Edits to a nanobody directed at an expansin from Russulales

Target, plant-type expansin (possibly a single domain): MADANKYTGYSRRHRGMARLSSSEMSSDALQKRFDNARFTFYDVSKGACGTTNVASDFVVALNSDQYGDGYPGPHCGETITITANGKTTTAVIEDECPGCPYAGLDLSRGLFDFFADESAGVIYGSWDFTNGN

Starting nanobody (VHH): QVQLVESGGGLVQAGGSLRLSCAASGSISNIIAMGWYRQAPGKQRELVAAIENDGTTNYADSVKGRFTISRDNAKNTVYLQMNSLKPGDTAVYYCNLEQRGGRRPAFYWGQGTQVTVSS

The predicted pose of the binder on its target:
Amino acid sequence: MADANKYTGYSRRHRGMARLSSSEMSSDALQKRFDNARFTFYDVSKGACGTTNVASDFVVALNSDQYGDGYPGPHCGETITITANGKTTTAVIEDECPGCPYAGLDLSRGLFDFFADESAGVIYGSWDFTNGN
Amino acid sequence: QVQLVESGGGLVQAGGSLRLSCAASGSISNIIAMGWYRQAPGKQRELVAAIENDGTTNYADSVKGRFTISRDNAKNTVYLQMNSLKPGDTAVYYCNLEQRGGRRPAFYWGQGTQVTVSS
């Protein structure tokens, strides 16, 4: 109920604009980063995007507020850039996390292990759509 | 199943204080974290504060120095002490509990408690 938030993430994000123009990528592009995001891990398998993944794949389940509607959802297959614990890498959205809060991600174990030991259970960081979506 | 019951919300003048409580009951095991999120009208639900099972805390920048999260492990209860409240803190505050489950972490949310800060 409370997870059914109709407000999309960052209202000032301009969809699909060419990122070749530096002036158009100024302050608006900076608002696409999702800060203080909660990162957990889970056991991947066949996800909401219709792909089947294994633990070593760098994939995420996206919180339902940002995942959108459908199988596949609008962001399925998109690459995101994730930073936590002083490390940065990319991953692909391949699943939906209904329990995750807005901006939250549930990481494949291999992806989580890149950032932290699994005994941590949860870590916090930032992420954005690599292509500015 | 896990149930979360929030209490302590209400109307308070700017500069005032409130203490929120959230009691968890049911099939509780292997807690990863408990915490508080909030949602104001027209905004996305956002992290306010979280406390991990080992006591590590995380706060949103907007509340650091004003809010304190704590937990009573014996009661499976998390508290949010909110000091120096501002009108911008007006929101529904939701308690959250995450525990290690089978294939995925299990996430639980409370019903929410309204906090209204008047000028």
């Amino acid at each position: 109920m409370a997870d059914a938030n109709k407000y999309t993430g960052y209202s000032r994000r301009h969809r699909g604009m060419a990122r070749l123009s530096s002036s158009e990528m100024s302050s608006d592009a900076l608002q696409k980063r999702f800060d203080n995001a909660r990162f957990t891990f889970y056991d991947v398998s066949k996800g909401a995007c219709g792909t089947t993944n294994v633990a070593s794949d760098f994939v995420v389940a996206l919180n339902s507020d940002q995942y959108g509607d459908g199988y596949p959802g609008p962001h399925c297959g998109e690459t995101i850039t994730i930073t936590a614990n002083g490390k940065t890498t990319t991953a692909v959205i391949e699943d939906e996390c209904p329990g995750c809060p807005y901006a939250g991600l549930d990481l494949s174990r291999g992806l989580f292990d890149f950032f932290a030991d699994e005994s941590a259970g949860v870590i916090y960081g930032s992420w954005d759509f690599t292509n500015g979506n | 199943q896990v149930q979360l019951v929030e209490s302590g919300g209400g109307l308070v003048q700017a500069g005032g204080s409130l203490r929120l409580s959230c009691a968890a009951s049911g099939s509780i095991s292997n807690i990863i974290a408990m915490g508080w999120y909030r949602q104001a009208p027209g905004k996305q639900r956002e992290l306010v504060a979280a406390i991990e099972n080992d006591g590590t805390t995380n706060y949103a920048d907007s509340v650091k120095g004003r809010f304190t999260i704590s937990r009573d492990n014996a009661k499976n209860t998390v508290y949010l002490q909110m000091n120096s409240l501002k009108p911008g803190d007006t929101a529904v505050y939701y308690c959250n509990l995450e525990q290690r489950g089978g294939r995925r972490p299990a996430f639980y949310w409370g019903q929410g408690t309204q906090v209204t800060v008047s000028s």

The site comprised target strand residues R38, T40, F41 and Y124 and nearby loops, including Y42–D43, G99–Y102 and G121–V122. The binder's CDR3 lay against the R38–D43 stretch, CDR1 and CDR2 met target G121, V122 and Y124, and framework residues covered target P101, Y102 and Y124. Residues are numbered sequentially along each chain, not by an antibody scheme.

All structures and outcomes were computed, and none was measured experimentally. Each mutant was made from, and compared with, the best binder so far, called the incumbent.

1. The first mutant combined Y59→S in CDR2 with R100→Y and F107→I in CDR3. Y59 had grazed target N36, R100 had rested on target F41 and hydrogen-bonded to its backbone, and F107 had lain against target G99 and C100. The mutant was predicted to bind far worse and was discarded. It had no reliable pose; losing either CDR3 contact may have contributed, but the edits could not be separated.

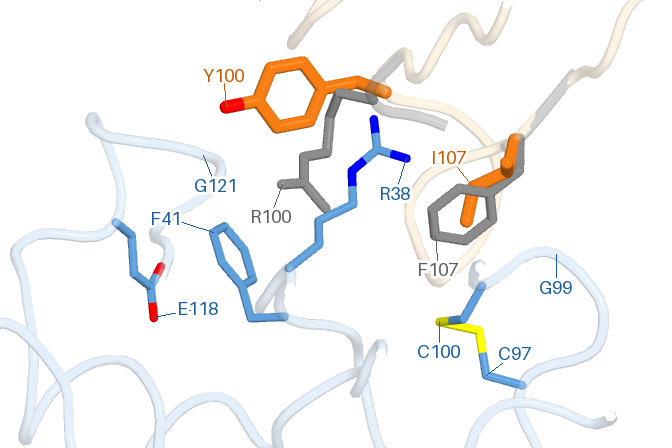
R100→Y and F107→I overlaid on the earlier pose near target F41, G99 and C100, with old side chains gray, new ones orange and target residues blue. Each close-up shows one of several predicted models, with close polar atoms joined by dashes; only those that persist from model to model count as bonds in the text.

2. A50→W and N58→V altered two CDR2 residues that both contacted target Y124. The pair was expected to reduce affinity sharply and was not kept. No dependable binding arrangement emerged. Tryptophan may have been too bulky for the space alanine occupied beside the tyrosine ring, although the valine could also have been responsible.

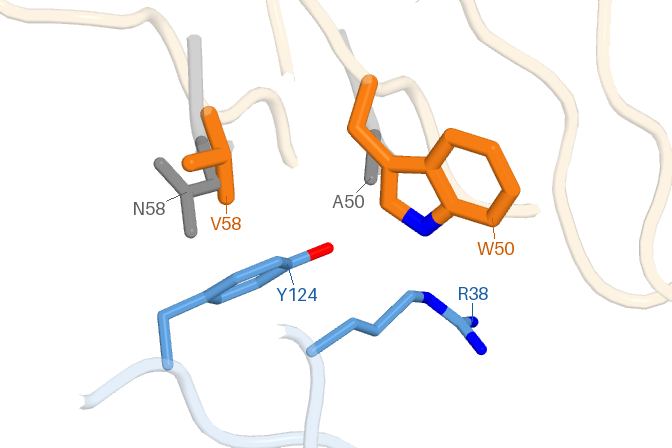
A50→W and N58→V with target R38 and Y124.

3. E98→Y replaced the CDR3 glutamate that formed a salt bridge with target R38. This mutant was predicted to bind worse, so the starting design remained the incumbent. Its position on the target was uncertain. A large neutral ring cannot balance an arginine's charge as a carboxylate does, which probably explained the decline.

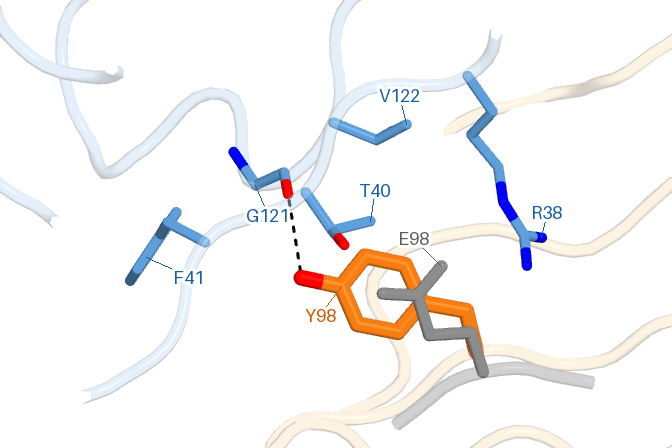
E98→Y with target R38, T40 and F41.

4. E98→V and F107→L changed the partner of target R38 and the ring lying on target G99 and C100. A large reduction in affinity was expected, and both edits were dropped. The mutant could not be placed with confidence. It lacked both a charge pair and a flat aromatic surface, and either loss could have mattered.

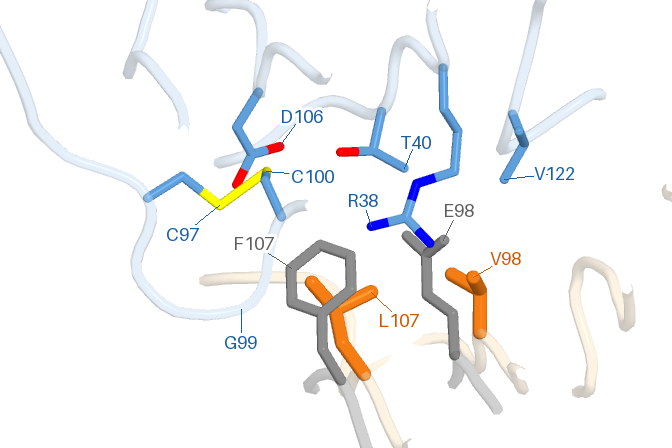
E98→V and F107→L with target R38, G99 and C100.

5. I31→L changed a CDR1 residue with no stable target contact, while E98→D shortened the acid paired with target R38. Predicted to bind far better, this mutant became the incumbent. D98 kept the salt bridge, and L31 likewise made no lasting contact. Binder L47 gained contact with target N36, and binder F107 left target G99. The shorter, less flexible acid may have seated CDR3 more favorably, though this comparison could not exclude a role for L31.

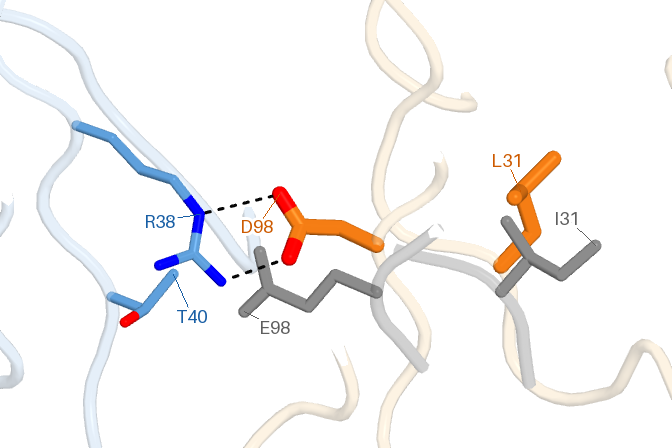
E98→D and I31→L, shown with target R38 and T40.

6. The next edits were N58→H, G101→L and P105→T. N58 had contacted target Y124 and P105 target T40, whereas binder G101 had no regular partner. Together they were expected to enhance affinity, and all three were carried forward. H58 stayed on Y124, L101 found no steady contact, and T105 kept T40 while adding a hydrogen bond to the backbone of target G121. Binder R103 lost its backbone-to-backbone hydrogen bond with target D43, and binder R100 came close to the similarly charged target R109. Threonine's ability to donate hydrogen bonds, which proline lacks, offered one explanation, but no edit was tested alone.

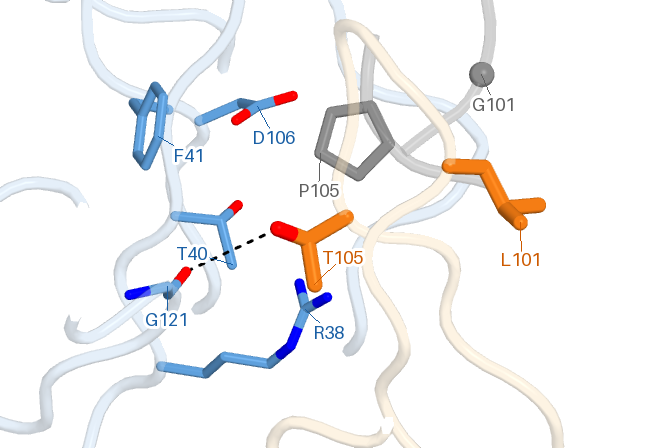
P105→T and G101→L, shown with target T40, F41 and G121.

7. R104→S truncated a CDR3 arginine that, in the incumbent, lay against target Y42 and formed a salt bridge with target D106. The edit was expected to reduce affinity greatly and was rejected. S104 made no sustained contact, and binder R100 lost its hydrogen bond to the backbone of target F41. Arginine's reach and charge therefore appeared to serve both its own partners and the positioning of the neighboring loop.

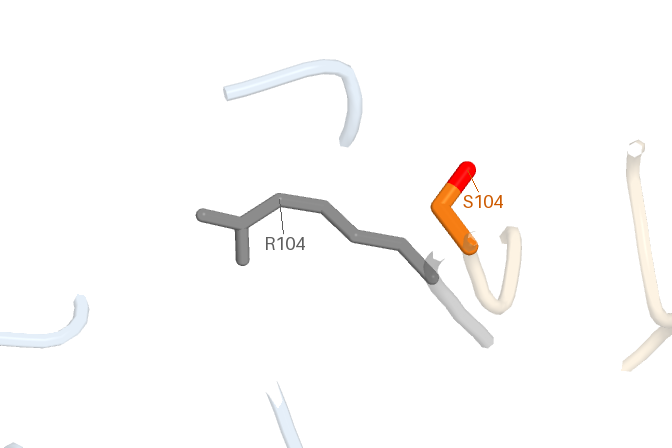
R104→S with the old binder overlaid on the new pose, and no target residue near enough to be drawn.

8. F107→W enlarged the ring that now rested against target R38 and P101. The resulting mutant was predicted to bind much worse, leaving the incumbent in place. No credible pose was obtained. Aromatic character alone was evidently insufficient, and the larger indole may not have fitted the space that phenylalanine filled.

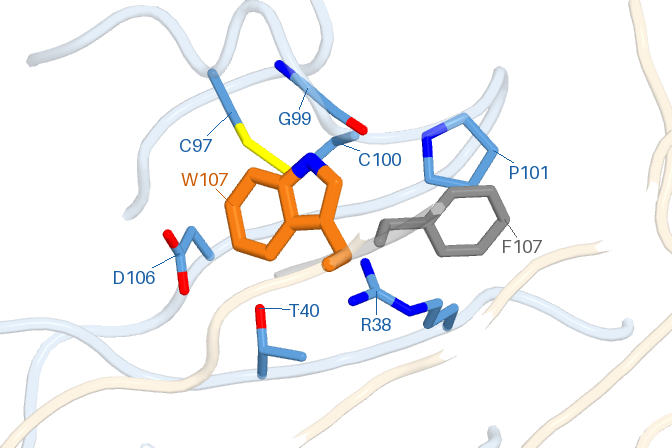
F107→W with target R38, G99, C100 and P101.

9. Y59→R was paired with D98→Q. Y59 had only brushed target N36, while D98 had held the salt bridge to target R38. Affinity was expected to fall steeply, and the mutant was set aside. Its binding geometry was unresolved. Glutamine can hydrogen-bond but carries no charge, so the lost ion pair was a plausible cause, with R59 a possible contributor.

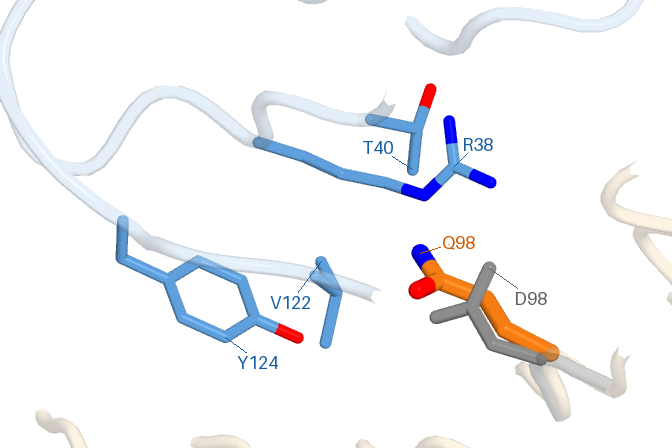
D98→Q overlaid on the earlier pose, with target R38 and T40.

10. R100→L and R104→I exchanged two CDR3 arginines for hydrophobic residues. R100 had engaged the side chain and backbone of target F41, near target R109, and R104 had engaged target Y42 and D106. This mutant was predicted to bind far worse and was not retained. The pose shifted: L100 lay on target F41 and S119, while I104 only skimmed target K6, F41 and D43. Binder R103 and T105 picked up target R109 and K6, respectively, but binder L47 lost target Y124 and binder F107 lost target P101. Any relief of repulsion from R109 apparently did not offset the lost polar anchors.

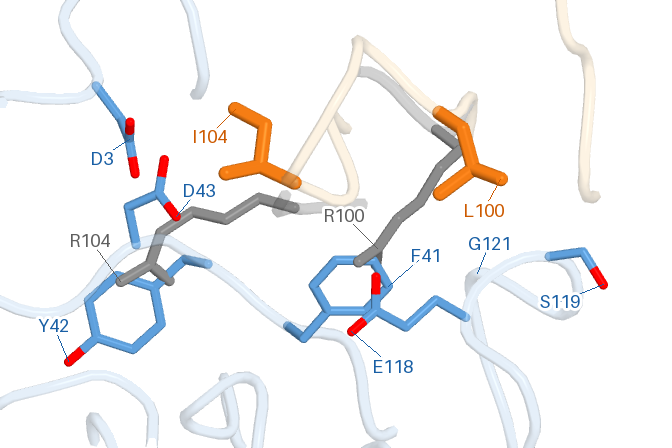
R100→L and R104→I near target F41, Y42, D43 and S119, with the old binder overlaid on the new pose.

11. I32→L, H58→R and R103→Y placed one edit in each CDR. I32 had touched target G121 and V122, H58 had lain on target Y124, and R103 had rested on target D43 and formed a salt bridge with it. Predicted affinity was essentially unchanged, and the incumbent stood. L32 kept only G121, R58 stayed on Y124, and Y103 lightly touched target F41, Y42, D43 and R109. Binder E52 gained contact with Y124. Either these positions tolerated the edits, or gains and losses canceled.

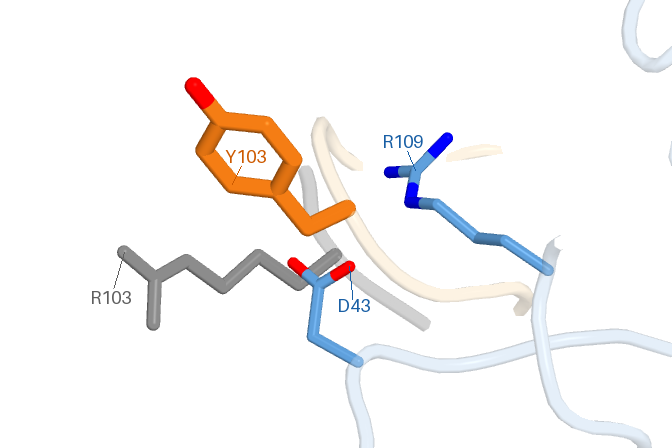
R103→Y with target D43 and R109.

12. Y59→N and D98→S put small polar residues in place of the tyrosine at the edge of target N36 and the aspartate paired with target R38. Much worse binding was predicted, so neither edit was adopted. The model gave no trustworthy pose. As in mutant 9, removal of the charge opposite R38 was a likely cause, but the effect of changing Y59 remained unknown.

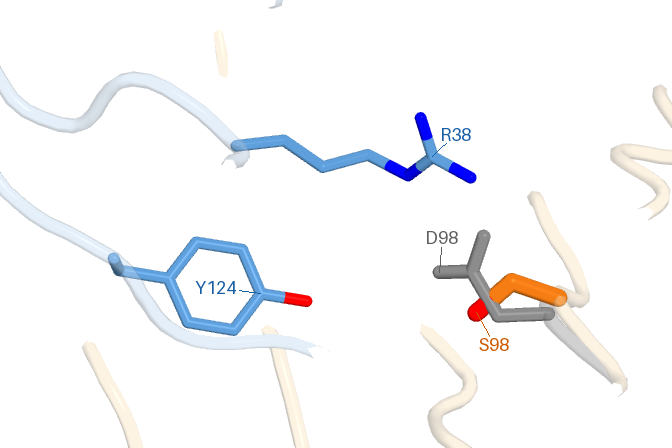
D98→S overlaid on the earlier pose, with target R38 and Y124.

13. D98→E, R100→I and F107→V were combined in CDR3, where the original residues had contacted target R38, target F41, and target R38 and P101, respectively. The combination was expected to reduce affinity severely and was abandoned. No pose was well supported. Although position 98 stayed acidic, its length changed, and the other two edits removed a hydrogen-bonding side chain and a ring; any of these could have unseated the loop.

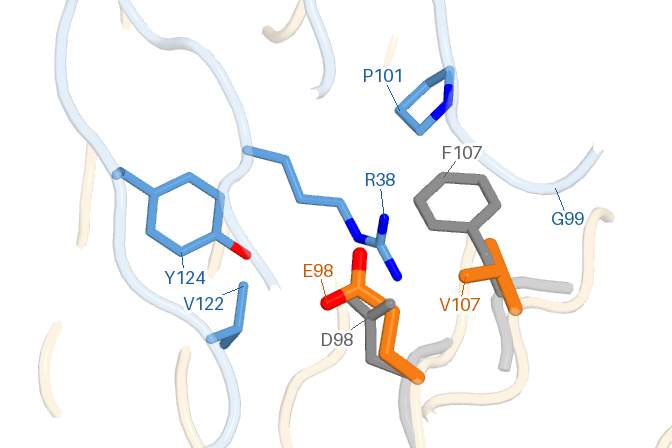
F107→V and D98→E overlaid on the earlier pose, with target R38, G99 and P101.

14. This mutant carried D98→V, R104→T and F107→L. D98 had paired with target R38, R104 with target D106 and Y42, and F107 had covered target R38 and P101. It was predicted to bind far worse than the incumbent, which was kept. It could not be docked convincingly, consistent with the removal of two salt bridges and an aromatic contact at once.

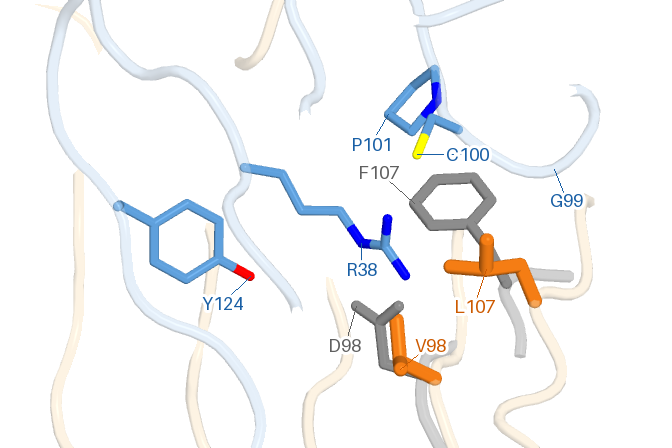
F107→L and D98→V overlaid on the earlier pose, with target R38, C100 and P101.

15. R103→L alone replaced the arginine that lay on target D43 and paired with its charge. The edit was expected to reduce affinity and was not taken forward. L103 still touched D43 but could not form the salt bridge, and binder R100 lost its hydrogen bond to the F41 backbone of the target. A purely hydrophobic side chain probably suited this acidic spot poorly. The polar tyrosine in mutant 11 may have fitted better, or its cost may have been masked by the accompanying edits.

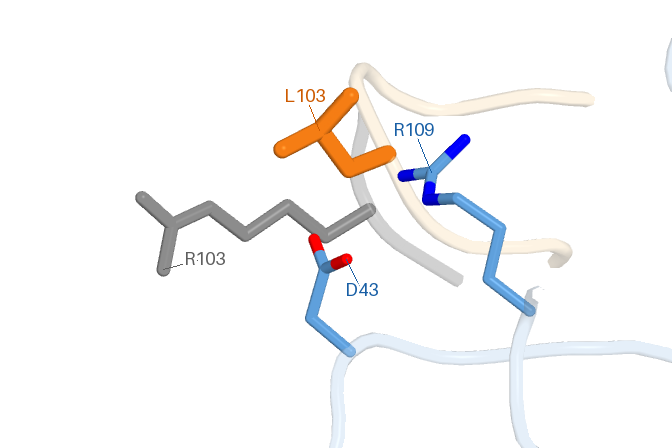
R103→L with target D43 and R109.

16. D98→E restored the starting residue opposite target R38, lengthening the salt-bridging side chain by one methylene. The mutant was predicted to bind far worse, and aspartate was retained. No reliable pose remained, even though glutamate had paired with R38 in the starting design. In this background charge alone was not enough, suggesting that the carboxylate's position mattered and that D98 had contributed substantially in mutant 5.

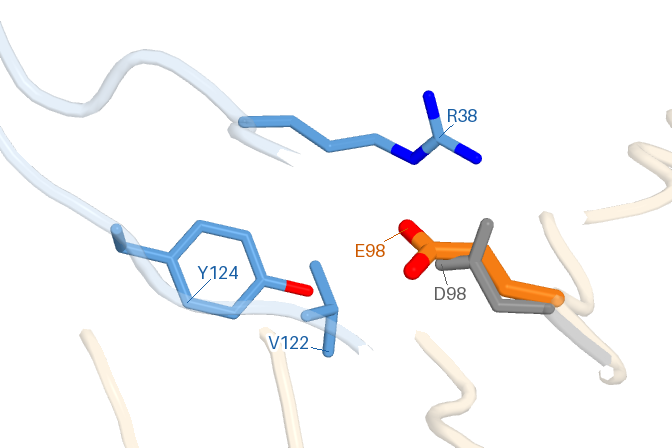
D98→E overlaid on the earlier pose, with target R38, V122 and Y124.

17. E52→S shortened a CDR2 glutamate that made only glancing contact with target V122 and Y124. The edit was expected to enhance affinity, and the mutant became the incumbent. S52 had no persistent target contact, so new contacts at this position did not explain the gain. Removing an unpaired charge beside a largely nonpolar patch may have lowered the cost of displacing water.

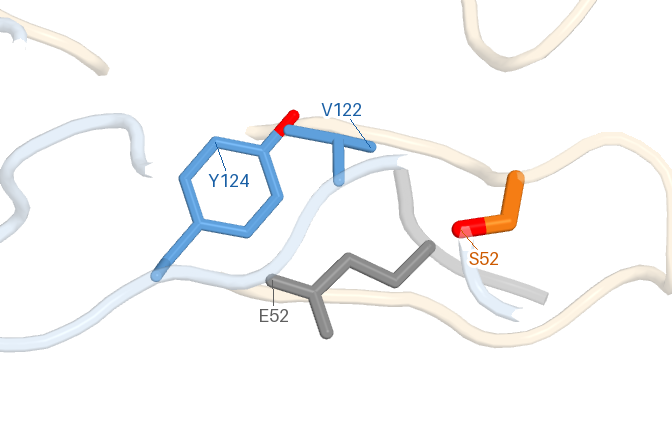
E52→S with target V122 and Y124.

Mutant 17 was the best design overall, carrying I31→L, E52→S, N58→H, E98→D, G101→L and P105→T. It was predicted to bind far better than the starting nanobody, with a confidently modelled interface. In that model binder H58 also hydrogen-bonded to target N36, while binder R103 and T105 touched target D43 and T40 without their earlier salt bridge and hydrogen bond.

Final nanobody: QVQLVESGGGLVQAGGSLRLSCAASGSISNLIAMGWYRQAPGKQRELVAAISNDGTTHYADSVKGRFTISRDNAKNTVYLQMNSLKPGDTAVYYCNLDQRLGRRTAFYWGQGTQVTVSS

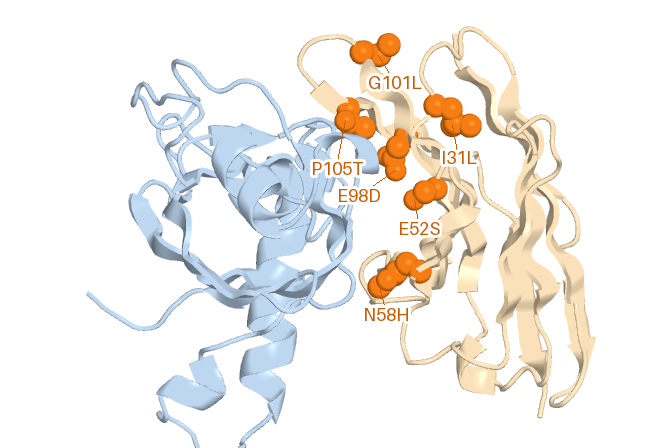
The whole final complex, with the target pale blue, the binder pale orange and side chains differing from the start as orange spheres.

The predictions favored an interface anchored by CDR3. Single edits supported a short acid, aspartate, at binder position 98 opposite target R38, arginine at 104 reaching target Y42 and D106, and phenylalanine at 107 against target R38 and P101. Arginine was also preferred to leucine at 103, beside target D43. Binder R100, on target F41, appeared worth keeping, although it was never edited alone.

Around this core, the predictions favored small, neutral serine at binder position 52, near target V122 and Y124. H58 and T105 suited target Y124 and T40, but succeeded only as part of a group. Binder I32 covered target G121 and V122, L47 and A50 met target Y124, and Y37 and W109 covered target P101, though the need for each was not tested individually. The computed results argued against neutralizing or lengthening the acid at 98, truncating R104 or enlarging F107, and, less directly, against aliphatic residues at 100 and 107 or added bulk at 50.